Mutating a nanobody against a bacterial KTSC domain-containing protein

The target, a KTSC domain-containing protein: MQPYRNLAGNSGVEAFDILHDGIKVRFVSGGTYLYDYRVPGRARVEEMKQLARAGRGLSTYIAKFGAEYAERID

The starting binder, a nanobody (VHH): EVQLLESGGGEVQPGGSLRLSCAASGFTSRYTYMSWYRQAPGKQREWVSVIDSFGSIEYAESVKGRFTISRDNAKNTLYLQMSSLRAEDTAVYYCAKFIIGPGFPRRYWGQGTLVTVKP

Predicted complex (target, then binder):
């Protein structure tokens, strides 16, 4: 997993892994969650990838638009 | 469990003001986001504003300069001060809480409060 840079310094996202049709997000509270084109959908996932790469805004975006995930992964 | 109850909705003339309240109870964490959304008749629910536990605030472009989100942590209450109201602001307004914490990321919704701006 790639570390989330957390450029704002206040994100609950710890790390992420970009997949072809999804993104895995690890939170500081523990747990890894898959977001994919099925849930929450392609548009949400692609925006999450952009924010993850940028290191800023991912957790706020999840709070605004992407709270549903496809699957919890250990 | 998290519970959210909105109040303060009502009828108002164009250019008027209202303050919405959202009484929150239940679990919270360091990574908590409180938000307002609205749904006009026949339209999809849209995001209005968010405030996080660190005081960072964002607004939808359509409400910037007219709406102010705030919170009172002692009362566990979220506010939306609406000013310069327009007919387009007519909607059911929803409070939401998103938590990153033990047990998962999750979003919780209130039941909504109706705001009507009369033509």
């Amino acid at each position: 997993m790639q570390p989330y840079r957390n450029l704002a310094g206040n994100s609950g996202v710890e790390a992420f892994d970009i997949l072809h049709d999804g993104i895995k997000v690890r939170f500081v509270s523990g747990g890894t969650y898959l977001y994919d084109y099925r849930v929450p959908g392609r548009a949400r996932v692609e925006e999450m990838k952009q924010l993850a790469r940028a290191g800023r805004g991912l957790s706020t975006y999840i709070a605004k638009f992407g709270a549903e995930y496809a699957e919890r992964i250990d | 469990e998290v519970q959210l109850l909105e109040s303060g909705g009502g009828e108002v003339q164009p250019g008027g003001s209202l303050r919405l309240s959202c009484a929150a109870s239940g679990f919270t964490s360091r990574y908590t986001y409180m938000s307002w959304y609205r749904q006009a008749p026949g339209k999809q629910r849209e995001w209005v504003s968010v405030i996080d536990s660190f005081g960072s605030i964002e607004y939808a472009e359509s409400v910037k300069g007219r709406f102010t989100i705030s919170r009172d942590n002692a009362k566990n209450t979220l506010y939306l001060q609406m000013s310069s109201l327009r007919a387009e602001d007519t909607a059911v307004y929803y409070c939401a809480k998103f938590i990153i914490g033990p047990g998962f990321p999750r979003r919780y919704w209130g039941q909504g409060t109706l705001v009507t701006v009369k033509p």

The target site includes a helix running from Ser59 to Phe65, strand residues such as Phe27, Tyr33 and Arg72, and loops carrying Asn10 to Gly12, Val28, Ser29, Ala67 and Tyr69. The nanobody meets it with its framework and its three binding loops, CDR1 to CDR3. Numbering is sequential along each chain, with no antibody scheme, and all mutations are in the binder. Every structure and outcome here is a computed prediction, untested by experiment.

1. Q: If V50T in CDR2 and G101P in CDR3 were the only differences from the starting design, would binding remain the same? A: No, it is predicted to decrease sharply. At the start, binder Val50 rests against target Lys64, and the Gly101 backbone hydrogen-bonds to target Ser29. The variant cannot be placed reliably. Threonine adds polarity and proline restricts the backbone, so either could be responsible. The starting design remains the current lead.

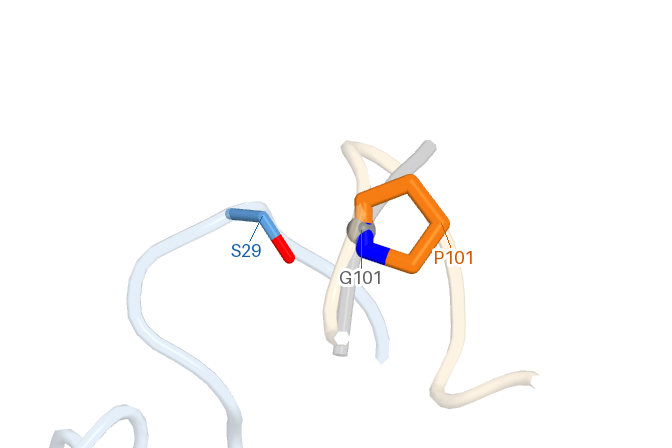
G101P beside target Ser29, with the old side chain gray, the new one orange and the target blue. The close-ups each come from a single predicted structure, whose polar contacts are dashed; some don't hold up in repeat predictions, and the text doesn't count them.

2. Q: Would you expect P102R and P105I, both in CDR3, to help this binder engage the target? A: Yes, they are predicted to help. Position 102 only grazes target Ser29 either way. Ile105 keeps proline's contacts with target Phe27 and Tyr33 and adds a backbone hydrogen bond to that tyrosine, plausibly because it has the amide hydrogen proline lacks. Binder Gly103 also gains a backbone bond to target Ser29. Both mutations carry forward.

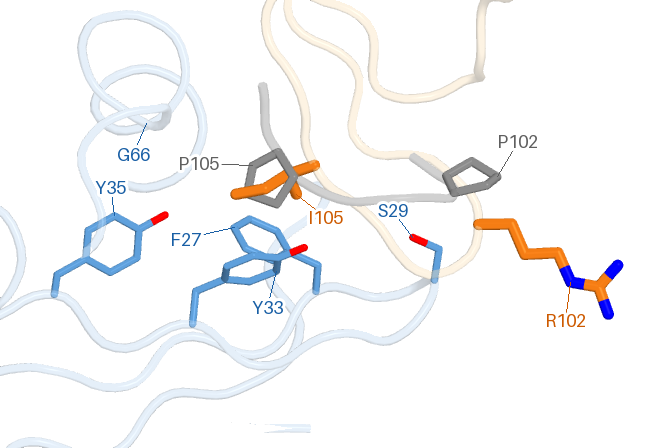
P105I and P102R with target Phe27, Ser29, Tyr33, Tyr35 and Gly66.

3. Q: Would swapping the current lead for a variant with S56N in CDR2 and F104R in CDR3 improve our hit? A: Yes, it is a predicted improvement. Asn56 brushes target Asn10, where serine has no lasting contact. Arg104, like phenylalanine, skims target Gly30, Tyr33 and Arg72, and it also reaches Ser29. That target serine trades its hydrogen bond with binder Gly101 for a backbone pairing with Arg102, which may seat CDR3 better. Both mutations are kept.

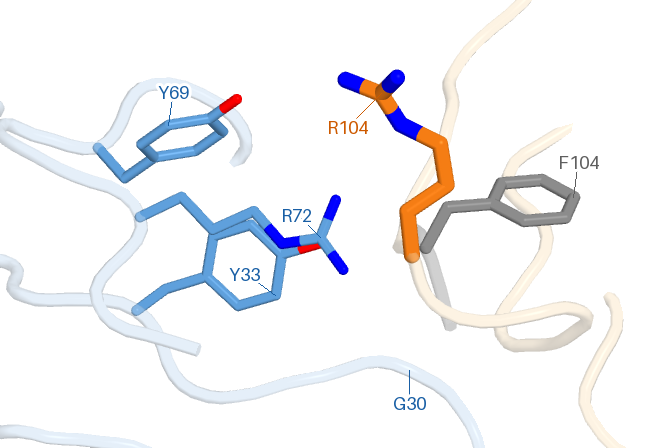
F104R with target Gly30, Tyr33, Tyr69 and Arg72.

4. Q: How is the thermodynamic favourability of binding affected by V50Y and D52T in CDR2? A: It is predicted to fall steeply. In the current lead, Val50 lies against target Lys64 and Asp52 lightly meets target Asn10. No dependable arrangement emerges for the variant. Tyrosine may be too bulky beside the helix, though D52T could also contribute. Neither is kept.

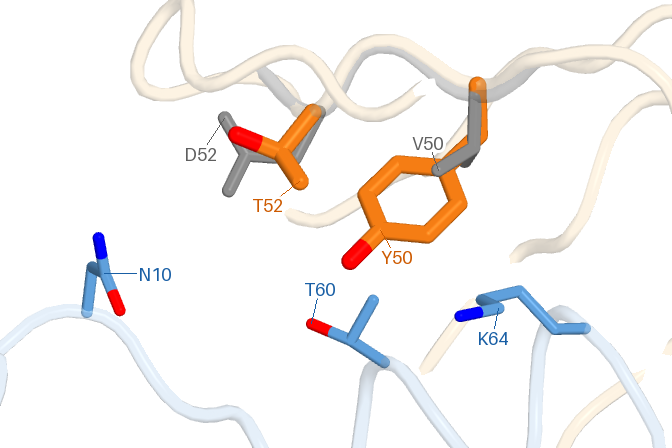
V50Y and D52T laid onto the earlier design's pose, with target Asn10, Thr60 and Lys64.

5. Q: If the CDR3 reversions R104F and I105P were the only differences from the current lead, would binding remain the same? A: No, modelled binding decreases. Phe104 settles against target Tyr33 and Tyr69, but Pro105 lacks isoleucine's Tyr69 contact and backbone bond to target Tyr33. Binder Arg102 and Gly103 lose their backbone bonds to target Ser29, and Gly103 its bond to target Arg72. A new bond from binder Arg107 to the target Lys64 backbone apparently cannot compensate. The current lead stays.

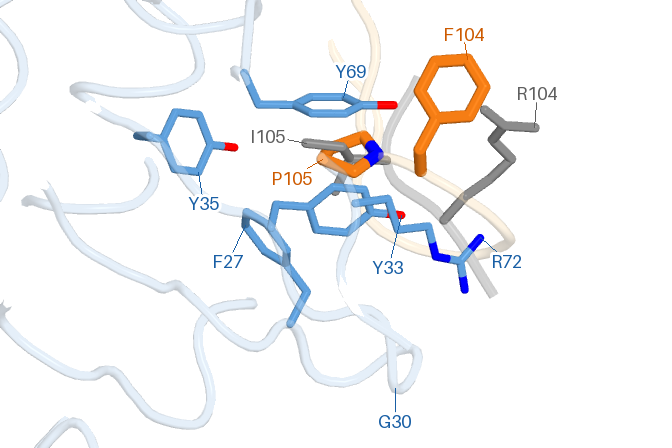
I105P and R104F with target Phe27, Tyr33, Tyr69 and Arg72.

6. Q: Would you expect I100F and R107S in CDR3 to help engagement? A: No, they are expected to hinder it badly. Binder Ile100 fits against target Gly12 and Phe27, while Arg107 hydrogen-bonds to the backbone of target Ile62 and Ala63 and contacts Ala67. The variant's placement is uncertain. Phenylalanine may crowd its site, and serine is probably too short to replace arginine's bonds. Both are dropped.

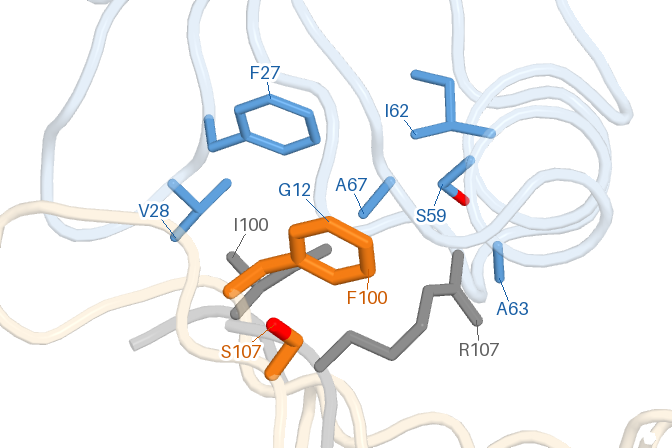
I100F and R107S with target Gly12, Phe27, Ile62, Ala63 and Ala67.

7. Q: Would a variant with F54K in CDR2 and R104F in CDR3 improve our hit? A: No, it is a large predicted setback. Lys54 retains phenylalanine's contact with target Asn10, and position 104 stays peripheral. Binder Tyr31, Trp47 and Val50 lose their contacts with target Asn10, Phe65 and Lys64, respectively. These losses seem to outweigh a new hydrogen bond from binder Asp52 to Asn10 and a contact from binder Phe98 to target Gly66. The current lead stands.

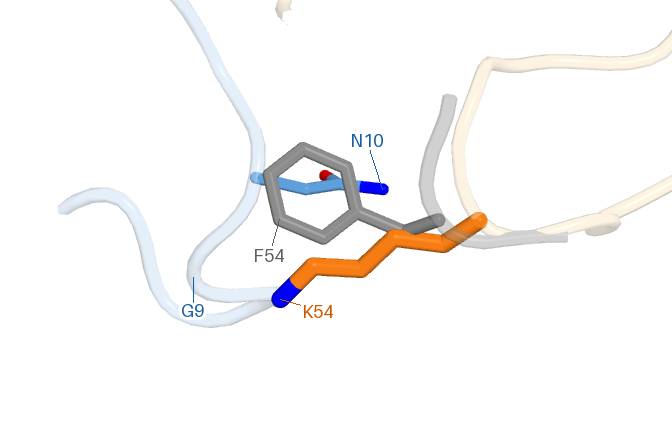
F54K with target Gly9 and Asn10.

8. Q: How do Y31W and Y33F in CDR1 affect the thermodynamic favourability of binding? A: Computed favourability goes far down. Binder Tyr31 covers target Asn10, Ser11, Gly12 and Val28, while binder Tyr33 hydrogen-bonds to target Ser59 and leans on Thr60 and Ala63. The variant has no trustworthy bound structure. Phenylalanine lacks the bonding hydroxyl and tryptophan needs more room, so either may matter. Neither carries forward.

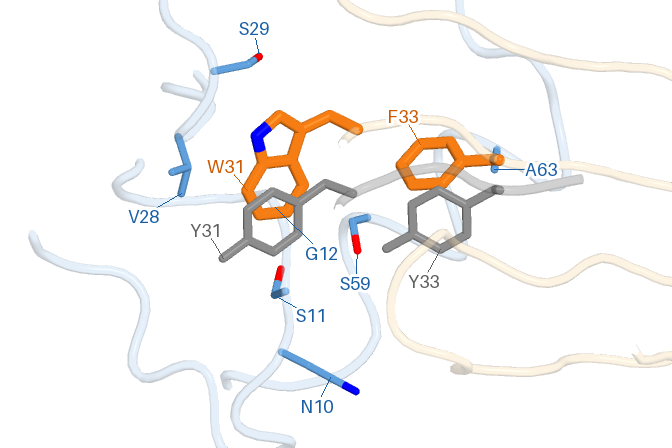
Y31W and Y33F with target Asn10 to Gly12, Val28, Ser59 and Ala63.

9. Q: If S29G in CDR1 and V50I in CDR2 were the only changes, would binding remain the same? A: No, it is predicted to increase. Binder position 29 makes no persistent contact before or after. Ile50 keeps valine's contact with target Lys64 and extends to Thr60 and Ala63. Its extra carbon probably fills space along the helix, although an indirect effect of S29G remains possible. Both join the current lead.

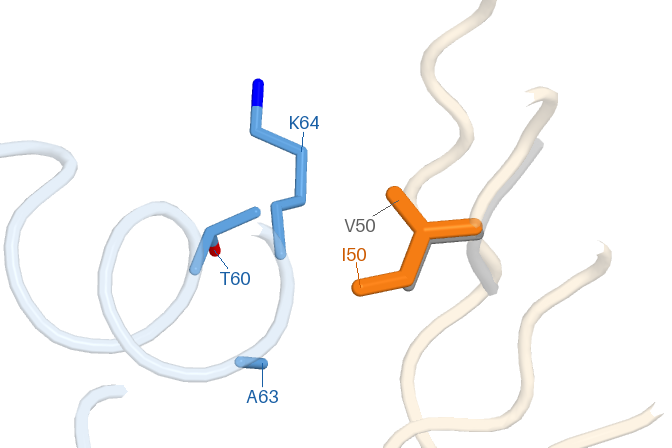
V50I with target Thr60, Ala63 and Lys64.

10. Q: Would you expect Y31F in CDR1 and F54M in CDR2 to help engagement? A: No, they are predicted to hinder it. Phe31 still covers target Asn10 to Gly12 and Val28, and Met54 still meets Asn10, so their own contacts do not explain the decline. Elsewhere, binder Asp52 gains a hydrogen bond to Asn10, while binder Arg102 loses its backbone pairing with target Ser29. Both mutations are discarded.

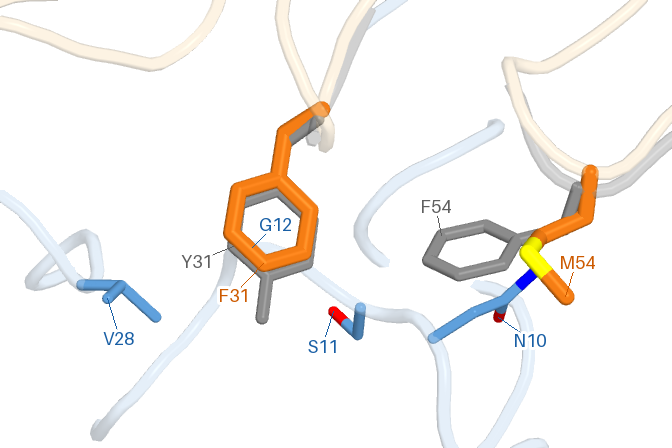
Y31F and F54M with target Asn10, Ser11, Gly12 and Val28.

11. Q: Would swapping in Y33F in CDR1 and G101R in CDR3 improve our hit? A: No, the prediction is a severe setback. Binder Tyr33 bonds to target Ser59, and Gly101 passes close to target Val28, Ser29 and Gly30. The variant finds no convincing position. Losing the hydroxyl, or adding a long side chain where the loop may need glycine, could explain this. The current lead is unchanged.

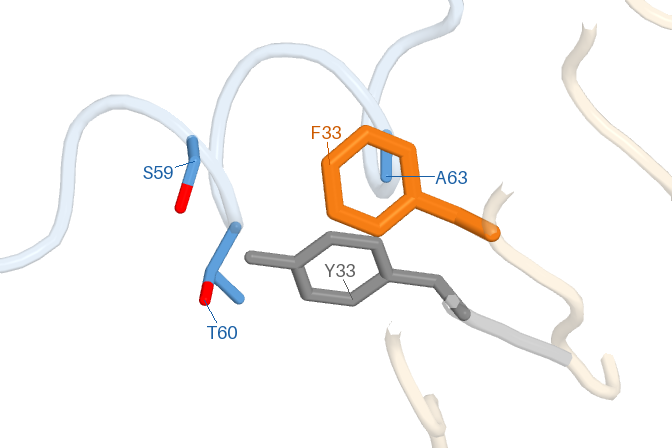
Y33F with target Ser59, Thr60 and Ala63.

12. Q: How is the favourability of binding affected by G103T and I105F in CDR3? A: It drops greatly in the prediction. Thr103 loses glycine's backbone bonds to target Ser29 and Arg72. Phe105 still contacts target Phe27, Tyr33 and Tyr69, but without isoleucine's backbone bond. Binder Tyr31, Ile100 and Arg102 also lose interactions with target Asn10, Gly12 and Ser29, respectively, suggesting that added bulk displaces the loop. Neither mutation is retained.

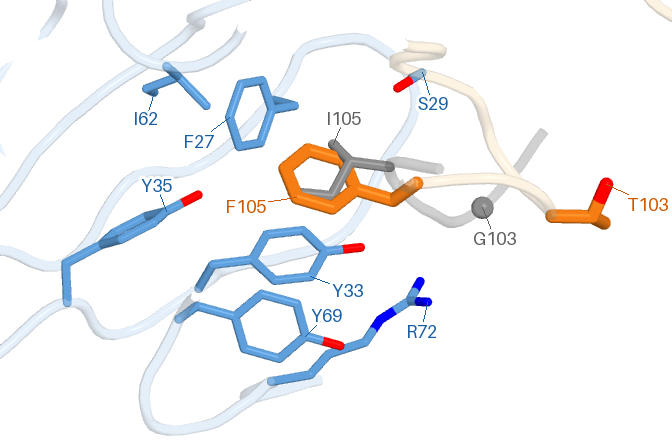
I105F and G103T with target Phe27, Ser29, Tyr33, Tyr69 and Arg72.

13. Q: With I50W in CDR2 and I105L in CDR3 as the only differences, would binding remain the same? A: No, a large decrease is predicted. Binder Ile50 lines the target helix, and Ile105 nestles among target Phe27, Tyr33 and Tyr69. The variant's contacts cannot be assigned reliably. Tryptophan may overfill position 50, as proposed for tyrosine in step 4, but leucine's own effect is unknown. The current lead keeps both isoleucines.

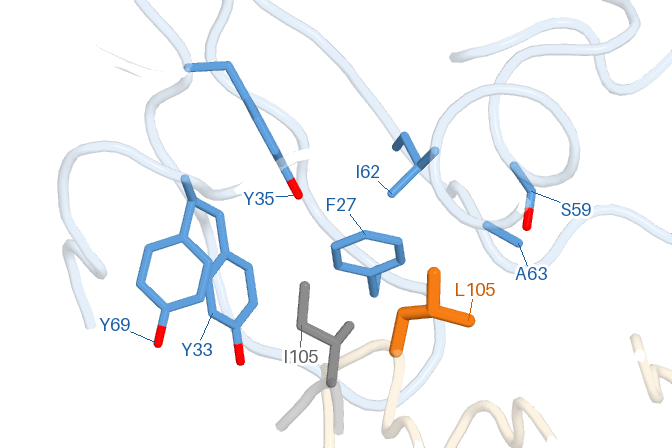
I105L with target Phe27, Tyr33, Tyr35, Ile62 and Tyr69.

14. Q: Would you expect G101S and R102S in CDR3 to help engagement? A: No, modelled engagement weakens. Ser101 loses glycine's light contacts with target Val28 to Gly30, and binder positions 102 and 103 no longer pair with the target Ser29 backbone. Binder Arg104 also comes near target Arg72, where the positive charges may repel. Both serines are set aside.

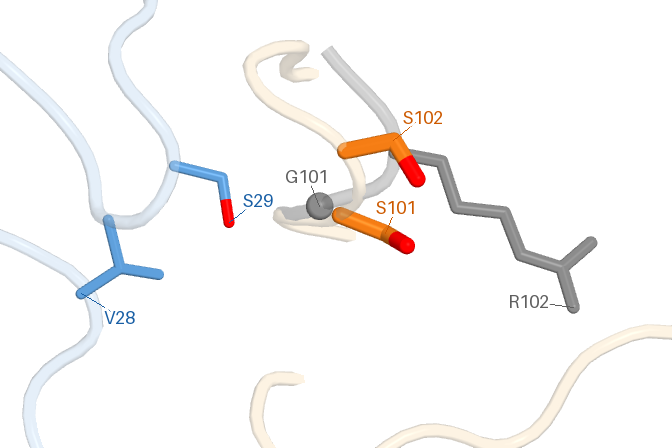
G101S and R102S with target Val28 and Ser29.

15. Q: Would exchanging the current lead for the CDR2 variant with I50V and E58Y improve our hit? A: No, it is a major computed setback. Binder Ile50 contacts target Thr60, Ala63 and Lys64, and Glu58 forms a salt bridge with that lysine. The variant yields no credible complex. Since earlier leads accommodate Val50, losing the negative charge is the likelier cause, though E58Y is not tested alone. Neither mutation is adopted.

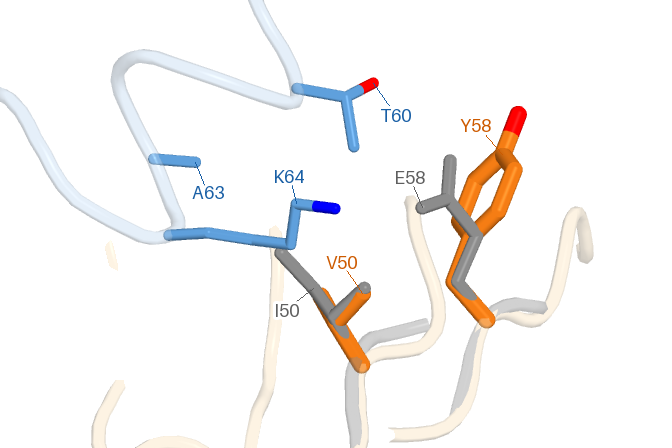
I50V and E58Y laid onto the earlier design's pose, with target Thr60, Ala63 and Lys64.

16. Q: How do F98L and R104F in CDR3 affect the thermodynamic favourability of binding? A: It is predicted to go down sharply. Binder Phe98 spans target Ile62 and Ala63, whereas the smaller leucine reaches only Ala63. Of arginine's glancing contacts, Phe104 keeps only target Tyr33. The bond to target Ser29 shifts from binder Arg102 back to Gly101, and binder Tyr31 and Ile100 release target Asn10 and Gly12, respectively, suggesting a looser fit. Both mutations are dropped.

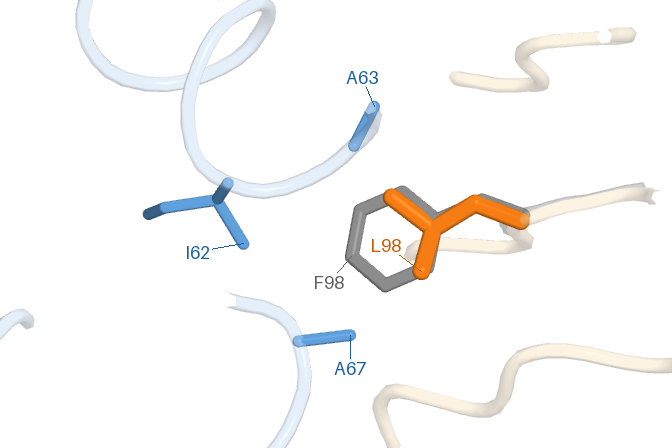
F98L with target Ile62, Ala63 and Ala67.

The best design overall comes from step 9 and carries S29G, V50I, S56N, P102R, F104R and P105I. It is predicted to bind far better than the start, with a confidently modelled interface.

Its sequence: EVQLLESGGGEVQPGGSLRLSCAASGFTGRYTYMSWYRQAPGKQREWVSIIDSFGNIEYAESVKGRFTISRDNAKNTLYLQMSSLRAEDTAVYYCAKFIIGRGRIRRYWGQGTLVTVKP

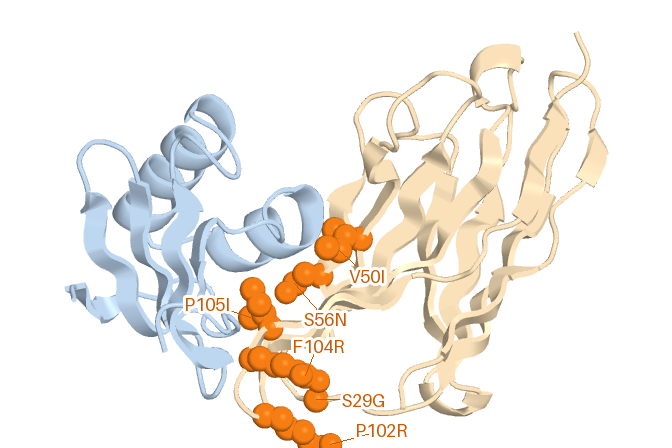
The whole final complex, with the target pale blue, the binder pale orange and side chains that differ from the start as orange spheres.

What does this target want from a binder? Because the mutations come in pairs, preferences at single positions are inferences. Along the target helix, the predictions favor a medium-sized hydrophobic residue, isoleucine, at binder position 50, an aromatic Phe98, and an acidic Glu58 facing target Lys64. Binder Tyr33 supplies a hydroxyl for target Ser59, and the long Arg107 reaches the helix backbone. Framework Tyr37 bonds to that backbone too, and Trp47 lies against target Lys64 and Phe65, though neither is varied.

Across the target's loops and strands, the predictions favor binder Tyr31 and Phe54 around target Asn10, and aliphatic Ile100 and Ile105 against target Phe27. They also favor a CDR3 backbone able to bond with target Ser29, Tyr33 and Arg72, best achieved here with glycines at 101 and 103, arginines at 102 and 104, and isoleucine replacing proline at 105. They disfavor variants that put large rings at 50, 100 or 105, replace those glycines, restore Phe104, or remove the polar groups of binder Tyr33, Glu58 or Arg107.